The starting design is a nanobody that sits on a mostly β-strand surface of its target, a bacterial protein of the DUF2541 family.

Target sequence: MRAILAALVLLTLPTADWELLGTRRVSFTLDHDAIIVGAHEGGFTAIKIEVAGGNLEMYNIKVTFGNGQSFSPETRIEFRQGSWSRTIDLPGPVRIVRRVDFWYRSRLRPVRGAATVRLFGRK

Starting nanobody: QVQLVESGGGLVQAGGSLRLSCAASGYTFSIYKVGWFRQAPGKEREGVAAMFNEIGLTLYADSVKGRFTISRDKGKNTVYLQMDSLKPEDTATYYCAADLSRYSDEPWDQWGQGTQVTVSS

Predicted structure:
Amino acid sequence: MRAILAALVLLTLPTADWELLGTRRVSFTLDHDAIIVGAHEGGFTAIKIEVAGGNLEMYNIKVTFGNGQSFSPETRIEFRQGSWSRTIDLPGPVRIVRRVDFWYRSRLRPVRGAATVRLFGRK
Amino acid sequence: QVQLVESGGGLVQAGGSLRLSCAASGYTFSIYKVGWFRQAPGKEREGVAAMFNEIGLTLYADSVKGRFTISRDKGKNTVYLQMDSLKPEDTATYYCAADLSRYSDEPWDQWGQGTQVTVSS
């Protein structure tokens, strides 16, 4: 008999919160889109991307920071509906995120409709 | 103001080749992306090829990859679609499209009138 004390450990989980930074409805085919991040308090150390409502392949992602510098992770990400990217760490300790650009191709034949791309940040 | 004019369409037998041209006129100094789309009767418009100048990326639809090549003439503001190994399924109206604003909210805000490509068996 033991170890119900392990359940108490779960109550001390880290408070690393993922904050929704923006949403973008995307076209079906070959395109480039951006999520413009509104004003937020503080900066972020990482981002994550969710795609819902469709399947996308992202060839390039570019993150533009508050100081105008940019960062492009070396990633090509195939999203099925409802899937998430891995965590994308941002260079430096804390960064204001102004926008995220992405270049993509739809993997499905065009049925008129929208995939939704959601950008999340972690402090 | 930009105008896009496609040319080079026509009738060709399967296995043949065509080269489409898209001439851009007007104030075209900063075309950030340009592409070719097609629409067959009764079907939705689909992207065929795109060139994204900011990052030097070229993308193709799976159905044309390896057969079609998008390119640009730096001196003439002309974009081409070289179409090789054509199939009857490539029959469609082909449209050139561009976006002149790096920060445009909407993709593909400039469109040509289209040029017909017909591939016979």

Numbering runs sequentially along each chain and follows no antibody scheme. In CDR2, binder residues A50, F52, I55, L57 and L59 pack against a patch formed by target L30, D31, H32, Y59, N60 and W103, while binder E54 makes a salt bridge with target K62. Binder K33 in CDR1 and W108 in CDR3 converge on target D31. The framework adds hydrogen bonds to target T29 and R105, and a salt bridge from its D62 to the latter.

All structures and outcomes here come from computational prediction, and none has been measured in an experiment. Each candidate carries one or more binder mutations and is compared with the parent, the best design up to that point.

The first candidate, I55V, shortens a CDR2 side chain that packs on target N60 and W103. It ranks worse than the parent, and the complex cannot be modelled with confidence. Losing a methyl group may loosen the packing, at least in this sequence background.

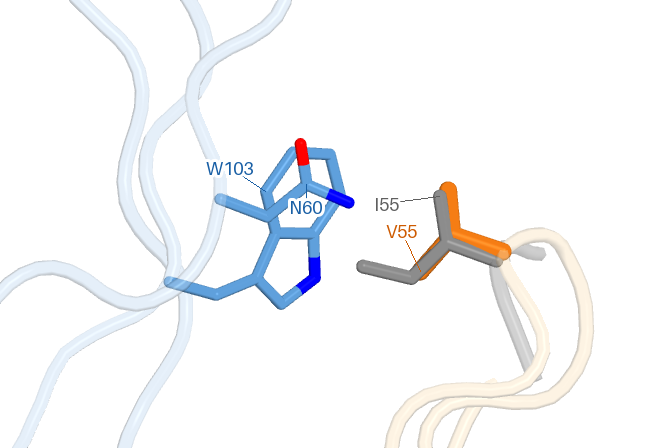
I55V with target N60 and W103; close-ups show the old side chain in gray, the new one in orange and target residues in blue. These views use one predicted model apiece and draw its polar contacts as dashes; the description keeps to bonds found in a majority of the models.

W108K replaces a CDR3 tryptophan that hydrogen-bonds to the backbone of target L30 and both bonds to and packs on target D31. Predicted affinity falls sharply, and no reliable binding mode emerges. Although lysine could in principle pair with the aspartate, it probably cannot replace a rigid ring that offers a broad surface and a well-placed hydrogen-bond donor together.

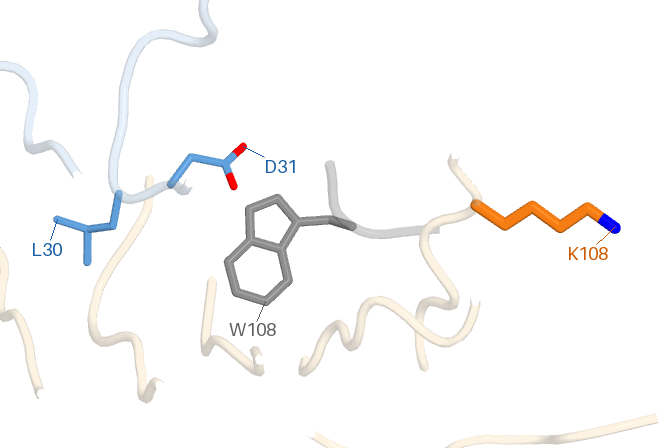
W108K overlaid on the parent's pose, with target L30 and D31.

Y103D puts an acid in place of a CDR3 tyrosine resting on target R99. The predicted effect is positive, and this candidate becomes the parent. The aspartate makes no lasting contact with the target, but binder R102 gains a salt bridge with target D101 and binder E54 now packs on target W103. The benefit appears indirect, perhaps because removing the ring lets nearby side chains settle.

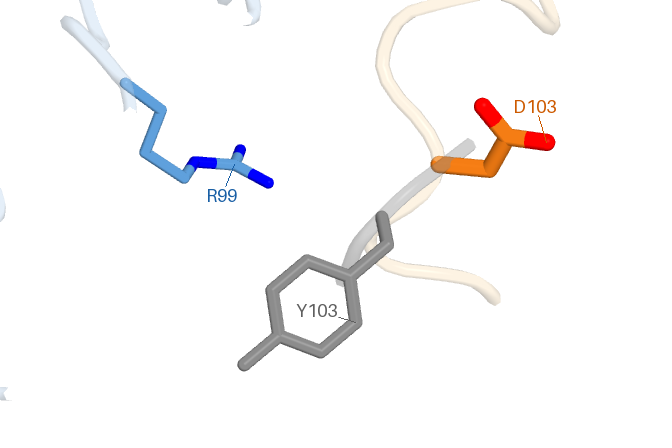
Y103D with target R99.

I55G removes the side chain that lies against target N60 and W103. The candidate ranks far worse, with no dependable placement on the target. Glycine leaves nothing to cover the tryptophan and makes the loop more flexible, and either could contribute.

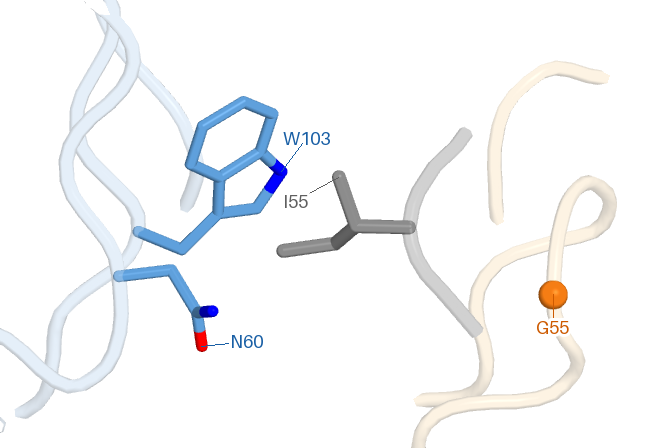
I55G overlaid on the parent's pose, with target N60 and W103.

F52K exchanges the CDR2 phenylalanine packed against target D31, H32 and W103 for a lysine. The predicted effect is strongly negative, and the binder's position becomes uncertain. A flat ring suits the neighboring histidine and tryptophan, and a flexible, charged chain is probably a poor substitute even with an aspartate nearby.

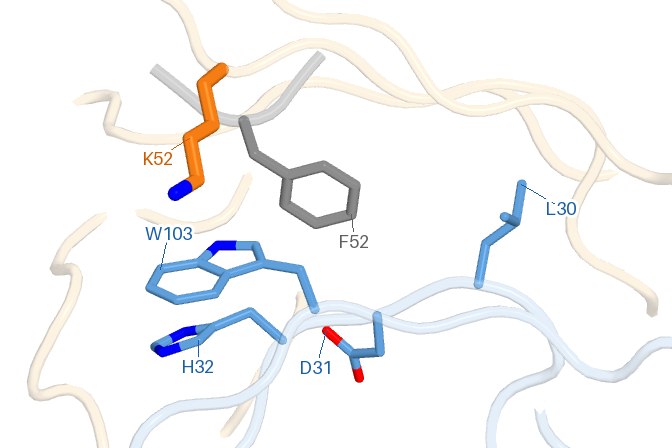
F52K overlaid on the parent's pose, with target L30, D31, H32 and W103.

P107R changes a CDR3 proline that, in the current parent, touches target F28. Predicted affinity rises, and the mutation is carried forward. The arginine forms a salt bridge with target D33, which plausibly outweighs the cost of bringing a positive charge close to target R24.

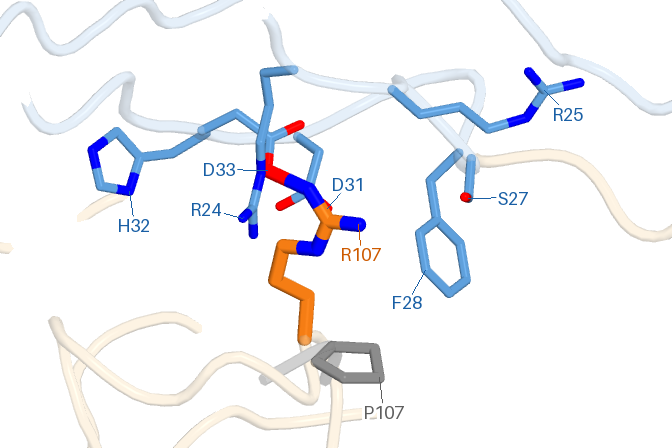
P107R with target R24, R25, S27, F28, D31, H32 and D33.

The next candidate combines I55V, D99S and S104T. Binder I55 packs on target N60 and W103, whereas D99 and S104, both in CDR3, have no consistent target partners. The combination ranks better and becomes the parent.

T104 hydrogen-bonds through its backbone to target R24 and packs on target H32 and D33. V55 keeps the isoleucine's contacts, S99 stays unengaged, and binder L57 gains packing on target Y59. The threonine contacts are a plausible source of the gain, but no mutation can be credited separately. Since I55V alone ranked worse in the starting design, its cost either depends on context or is offset here.

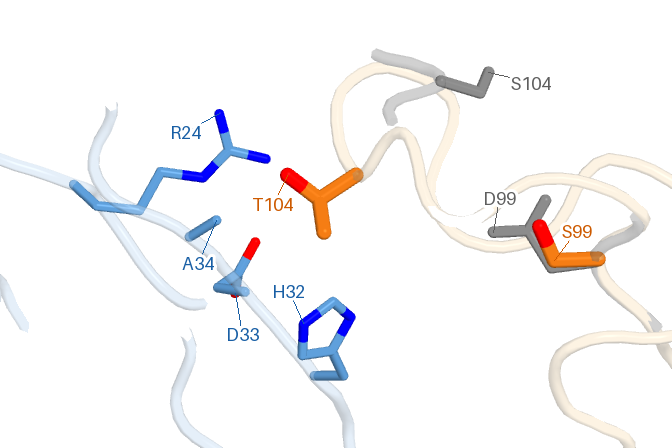
S104T and D99S, with the old binder overlaid on the new pose, and target R24, H32, D33 and A34.

R107K swaps one basic residue for another in CDR3. By now the binder's arginine forms salt bridges with target D31 and D33, packs on F28, hydrogen-bonds to the R25 backbone and lies near R24. Predicted affinity is essentially unchanged, and the parent is retained. Lysine loses the backbone bond but keeps the packing and both salt bridges, suggesting that a positive charge with enough reach matters more than arginine itself.

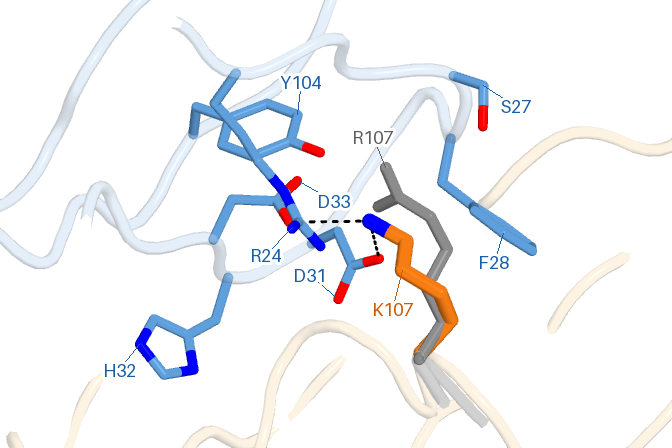
R107K with target R24, S27, F28, D31, H32, D33 and Y104.

F52L places an aliphatic side chain where the binder's phenylalanine meets target D31, H32 and W103. Predicted affinity falls steeply, and no trustworthy complex is obtained. Together with F52K, this suggests that the site depends on the size and flatness of the ring, and that hydrophobicity alone is insufficient.

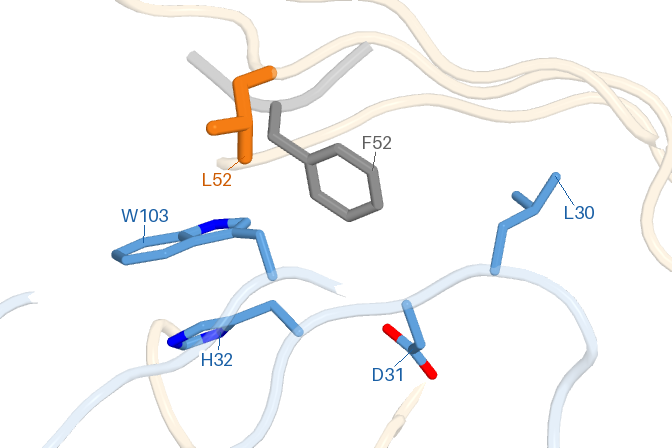
F52L overlaid on the parent's pose, with target L30, D31, H32 and W103.

L57F enlarges a CDR2 residue that packs on target Y59 and W103. This candidate ranks worse. The phenylalanine keeps both contacts and reaches target N60, but binder V55 loses its own contact with N60, and binder K65 comes close to the like-charged target R76. The larger ring seems to crowd its neighbor without improving the overall fit.

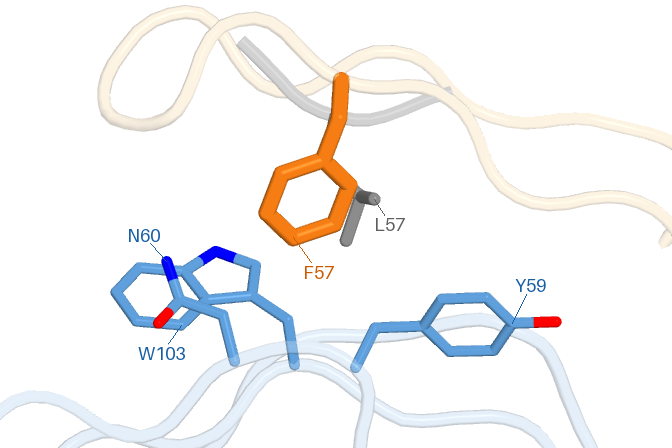
L57F with target Y59, N60 and W103.

R102V replaces the CDR3 arginine that pairs with target D101 while lying near the positive charges of target K62 and R99. The predicted effect is negative and large. Valine makes no stable target contact, and in the binder E54 loses its packing on target W103 and V55 its packing on target N60. Binder T104 picks up target A34, and binder K65 approaches target R76. The salt bridge is probably worth more than the nearby repulsion costs, and may help hold CDR2 in place.

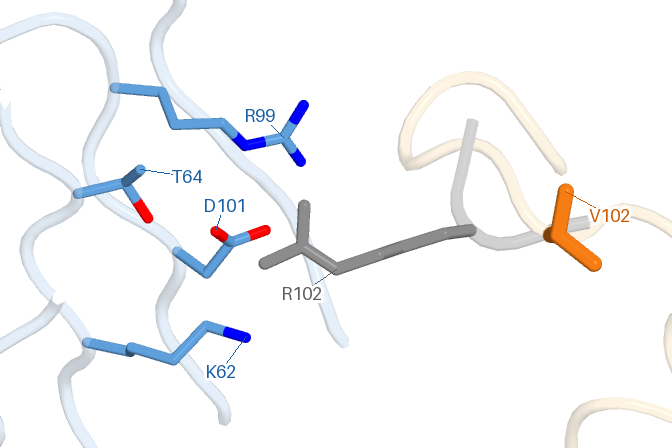
R102V with target K62, T64, R99 and D101.

E106R reverses the charge of a CDR3 residue that has no regular contact with the target. The candidate ranks better and is adopted as the parent. The arginine has no steady partner either, so contacts do not explain the gain. An effect on loop shape or longer-range electrostatics is possible.

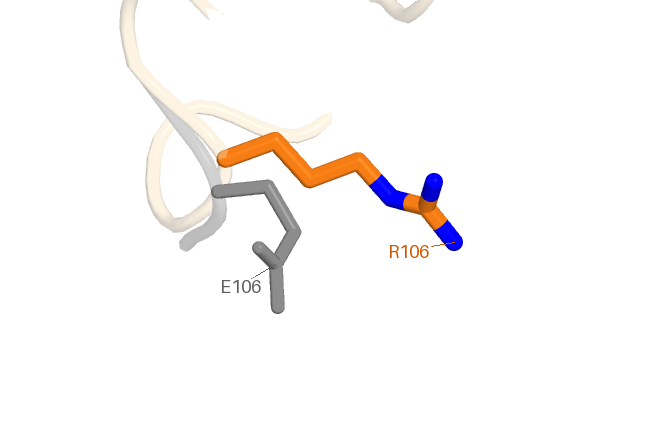
E106R, with no target residue close enough to be drawn.

L59Q introduces a polar amide at a CDR2 position where leucine packs between target Y59 and Y104. Predicted affinity falls a long way, and the model gives no convincing arrangement of the two chains. The tyrosine rings likely favor a nonpolar partner, since a buried amide needs hydrogen bonds that may be unavailable here.

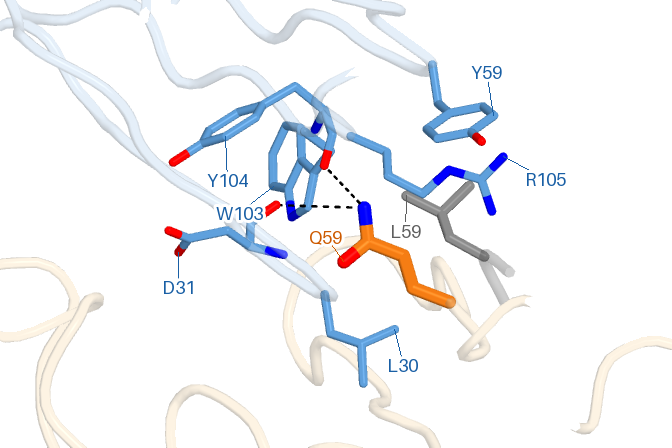
L59Q with target L30, D31, Y59, W103, Y104 and R105.

Y32D, F52L and R107I are then introduced together. In the parent, Y32 of CDR1 bonds to and packs on target H32, and F52 lies against target D31, H32 and W103. Binder R107 pairs with target D31 and D33 and bonds to the R25 backbone. The candidate ranks far worse, and its binding mode is unresolved. F52L was already strongly unfavorable alone and could account for this, so the separate costs of losing the tyrosine and the positive charge remain unknown.

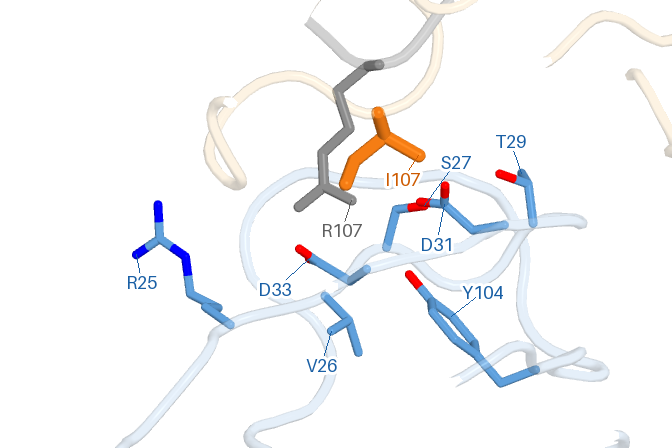
R107I with target R25, V26, S27, T29, D31, D33 and Y104.

Another combination comprises K33R, A50V and F52S. Binder K33 forms a salt bridge with target D31, A50 packs on target L30, and F52 contacts target D31, H32 and W103. The predicted effect is severely negative, with no well-defined complex. Loss of the ring is a likely cause, given the other substitutions at position 52, but the roles of K33R and A50V cannot be separated from it.

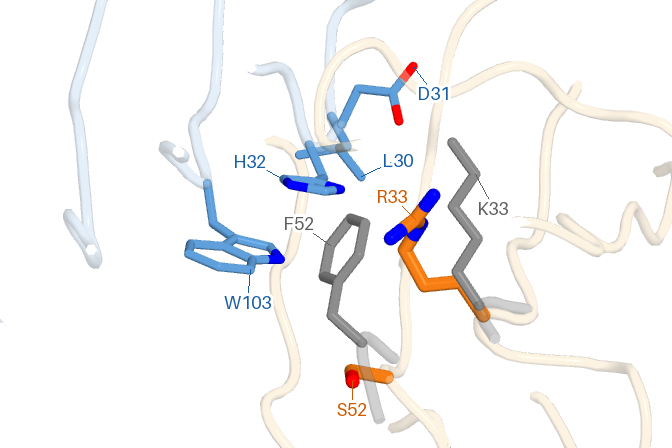
F52S and K33R overlaid on the parent's pose, with target L30, D31, H32 and W103.

L57V shortens the binder leucine lying on target Y59 and W103. Predicted affinity falls. Valine only grazes target Y59, N60 and W103. With both a larger and a smaller residue ranking worse, leucine appears well matched to the available space.

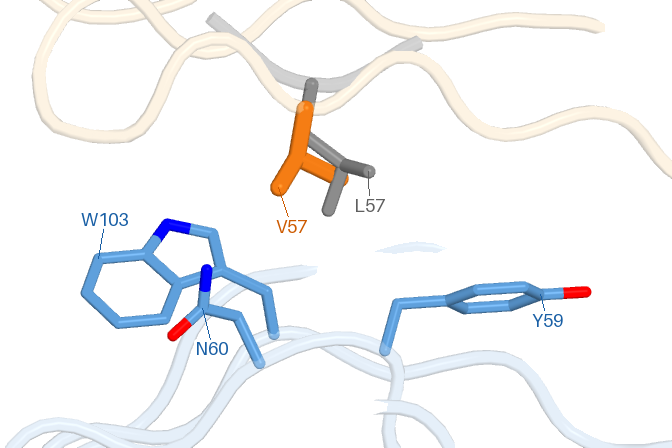
L57V with target Y59, N60 and W103.

T104K lengthens and charges a CDR3 residue that hydrogen-bonds to target R24 through both backbone and side chain and packs on target H32 and D33. The candidate ranks much worse. Lysine keeps the backbone bond but gives up the other contacts, lying instead along target R24 and I36, while binder A50 loses its contact with target L30. Repulsion from R24 and the loss of threonine's compact fit are both likely contributors.

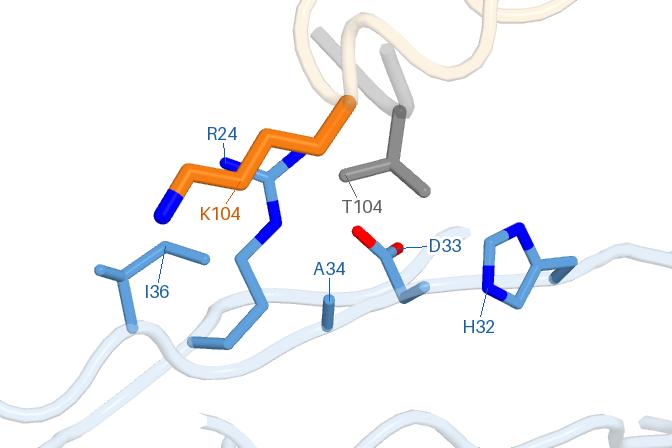
T104K with target R24, H32, D33, A34 and I36.

The best design overall carries I55V, D99S, Y103D, S104T, E106R and P107R. It ranks far better than the starting design, and its predicted interface is moderately confident.

Final nanobody: QVQLVESGGGLVQAGGSLRLSCAASGYTFSIYKVGWFRQAPGKEREGVAAMFNEVGLTLYADSVKGRFTISRDKGKNTVYLQMDSLKPEDTATYYCAASLSRDTDRRWDQWGQGTQVTVSS

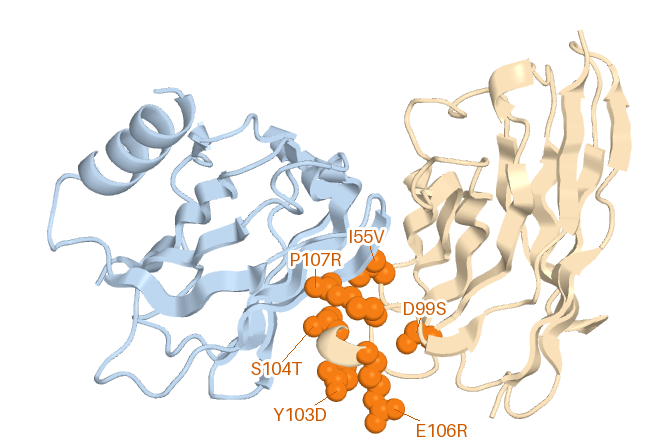
The final complex, with the target in pale blue, the binder in pale orange and side chains that differ from the start as orange spheres.

Against this target, the predictions favor a closely fitted nonpolar CDR2 surface over target H32, W103, Y59 and Y104. That means phenylalanine at binder position 52, leucine at 57 and 59, and a branched aliphatic residue at 55, where valine succeeds only alongside other mutations. In CDR3 they favor tryptophan at 108 against target D31, arginine or lysine at 107 toward target D31 and D33, arginine at 102 toward target D101, and a compact threonine at 104 beside target R24. Aspartate at 103 and arginine at 106 are also preferred, though neither holds a direct contact. Binder K33 and D62 supply salt bridges throughout but are not tested individually.

The predictions argue against removing the rings at binder positions 52 and 108, stripping the side chain from 55, resizing 57, making 59 polar or giving up the salt bridge at 102. Positive charge is favored where it can reach a target aspartate without displacing an aromatic anchor, and disfavored at 104, where it meets target R24.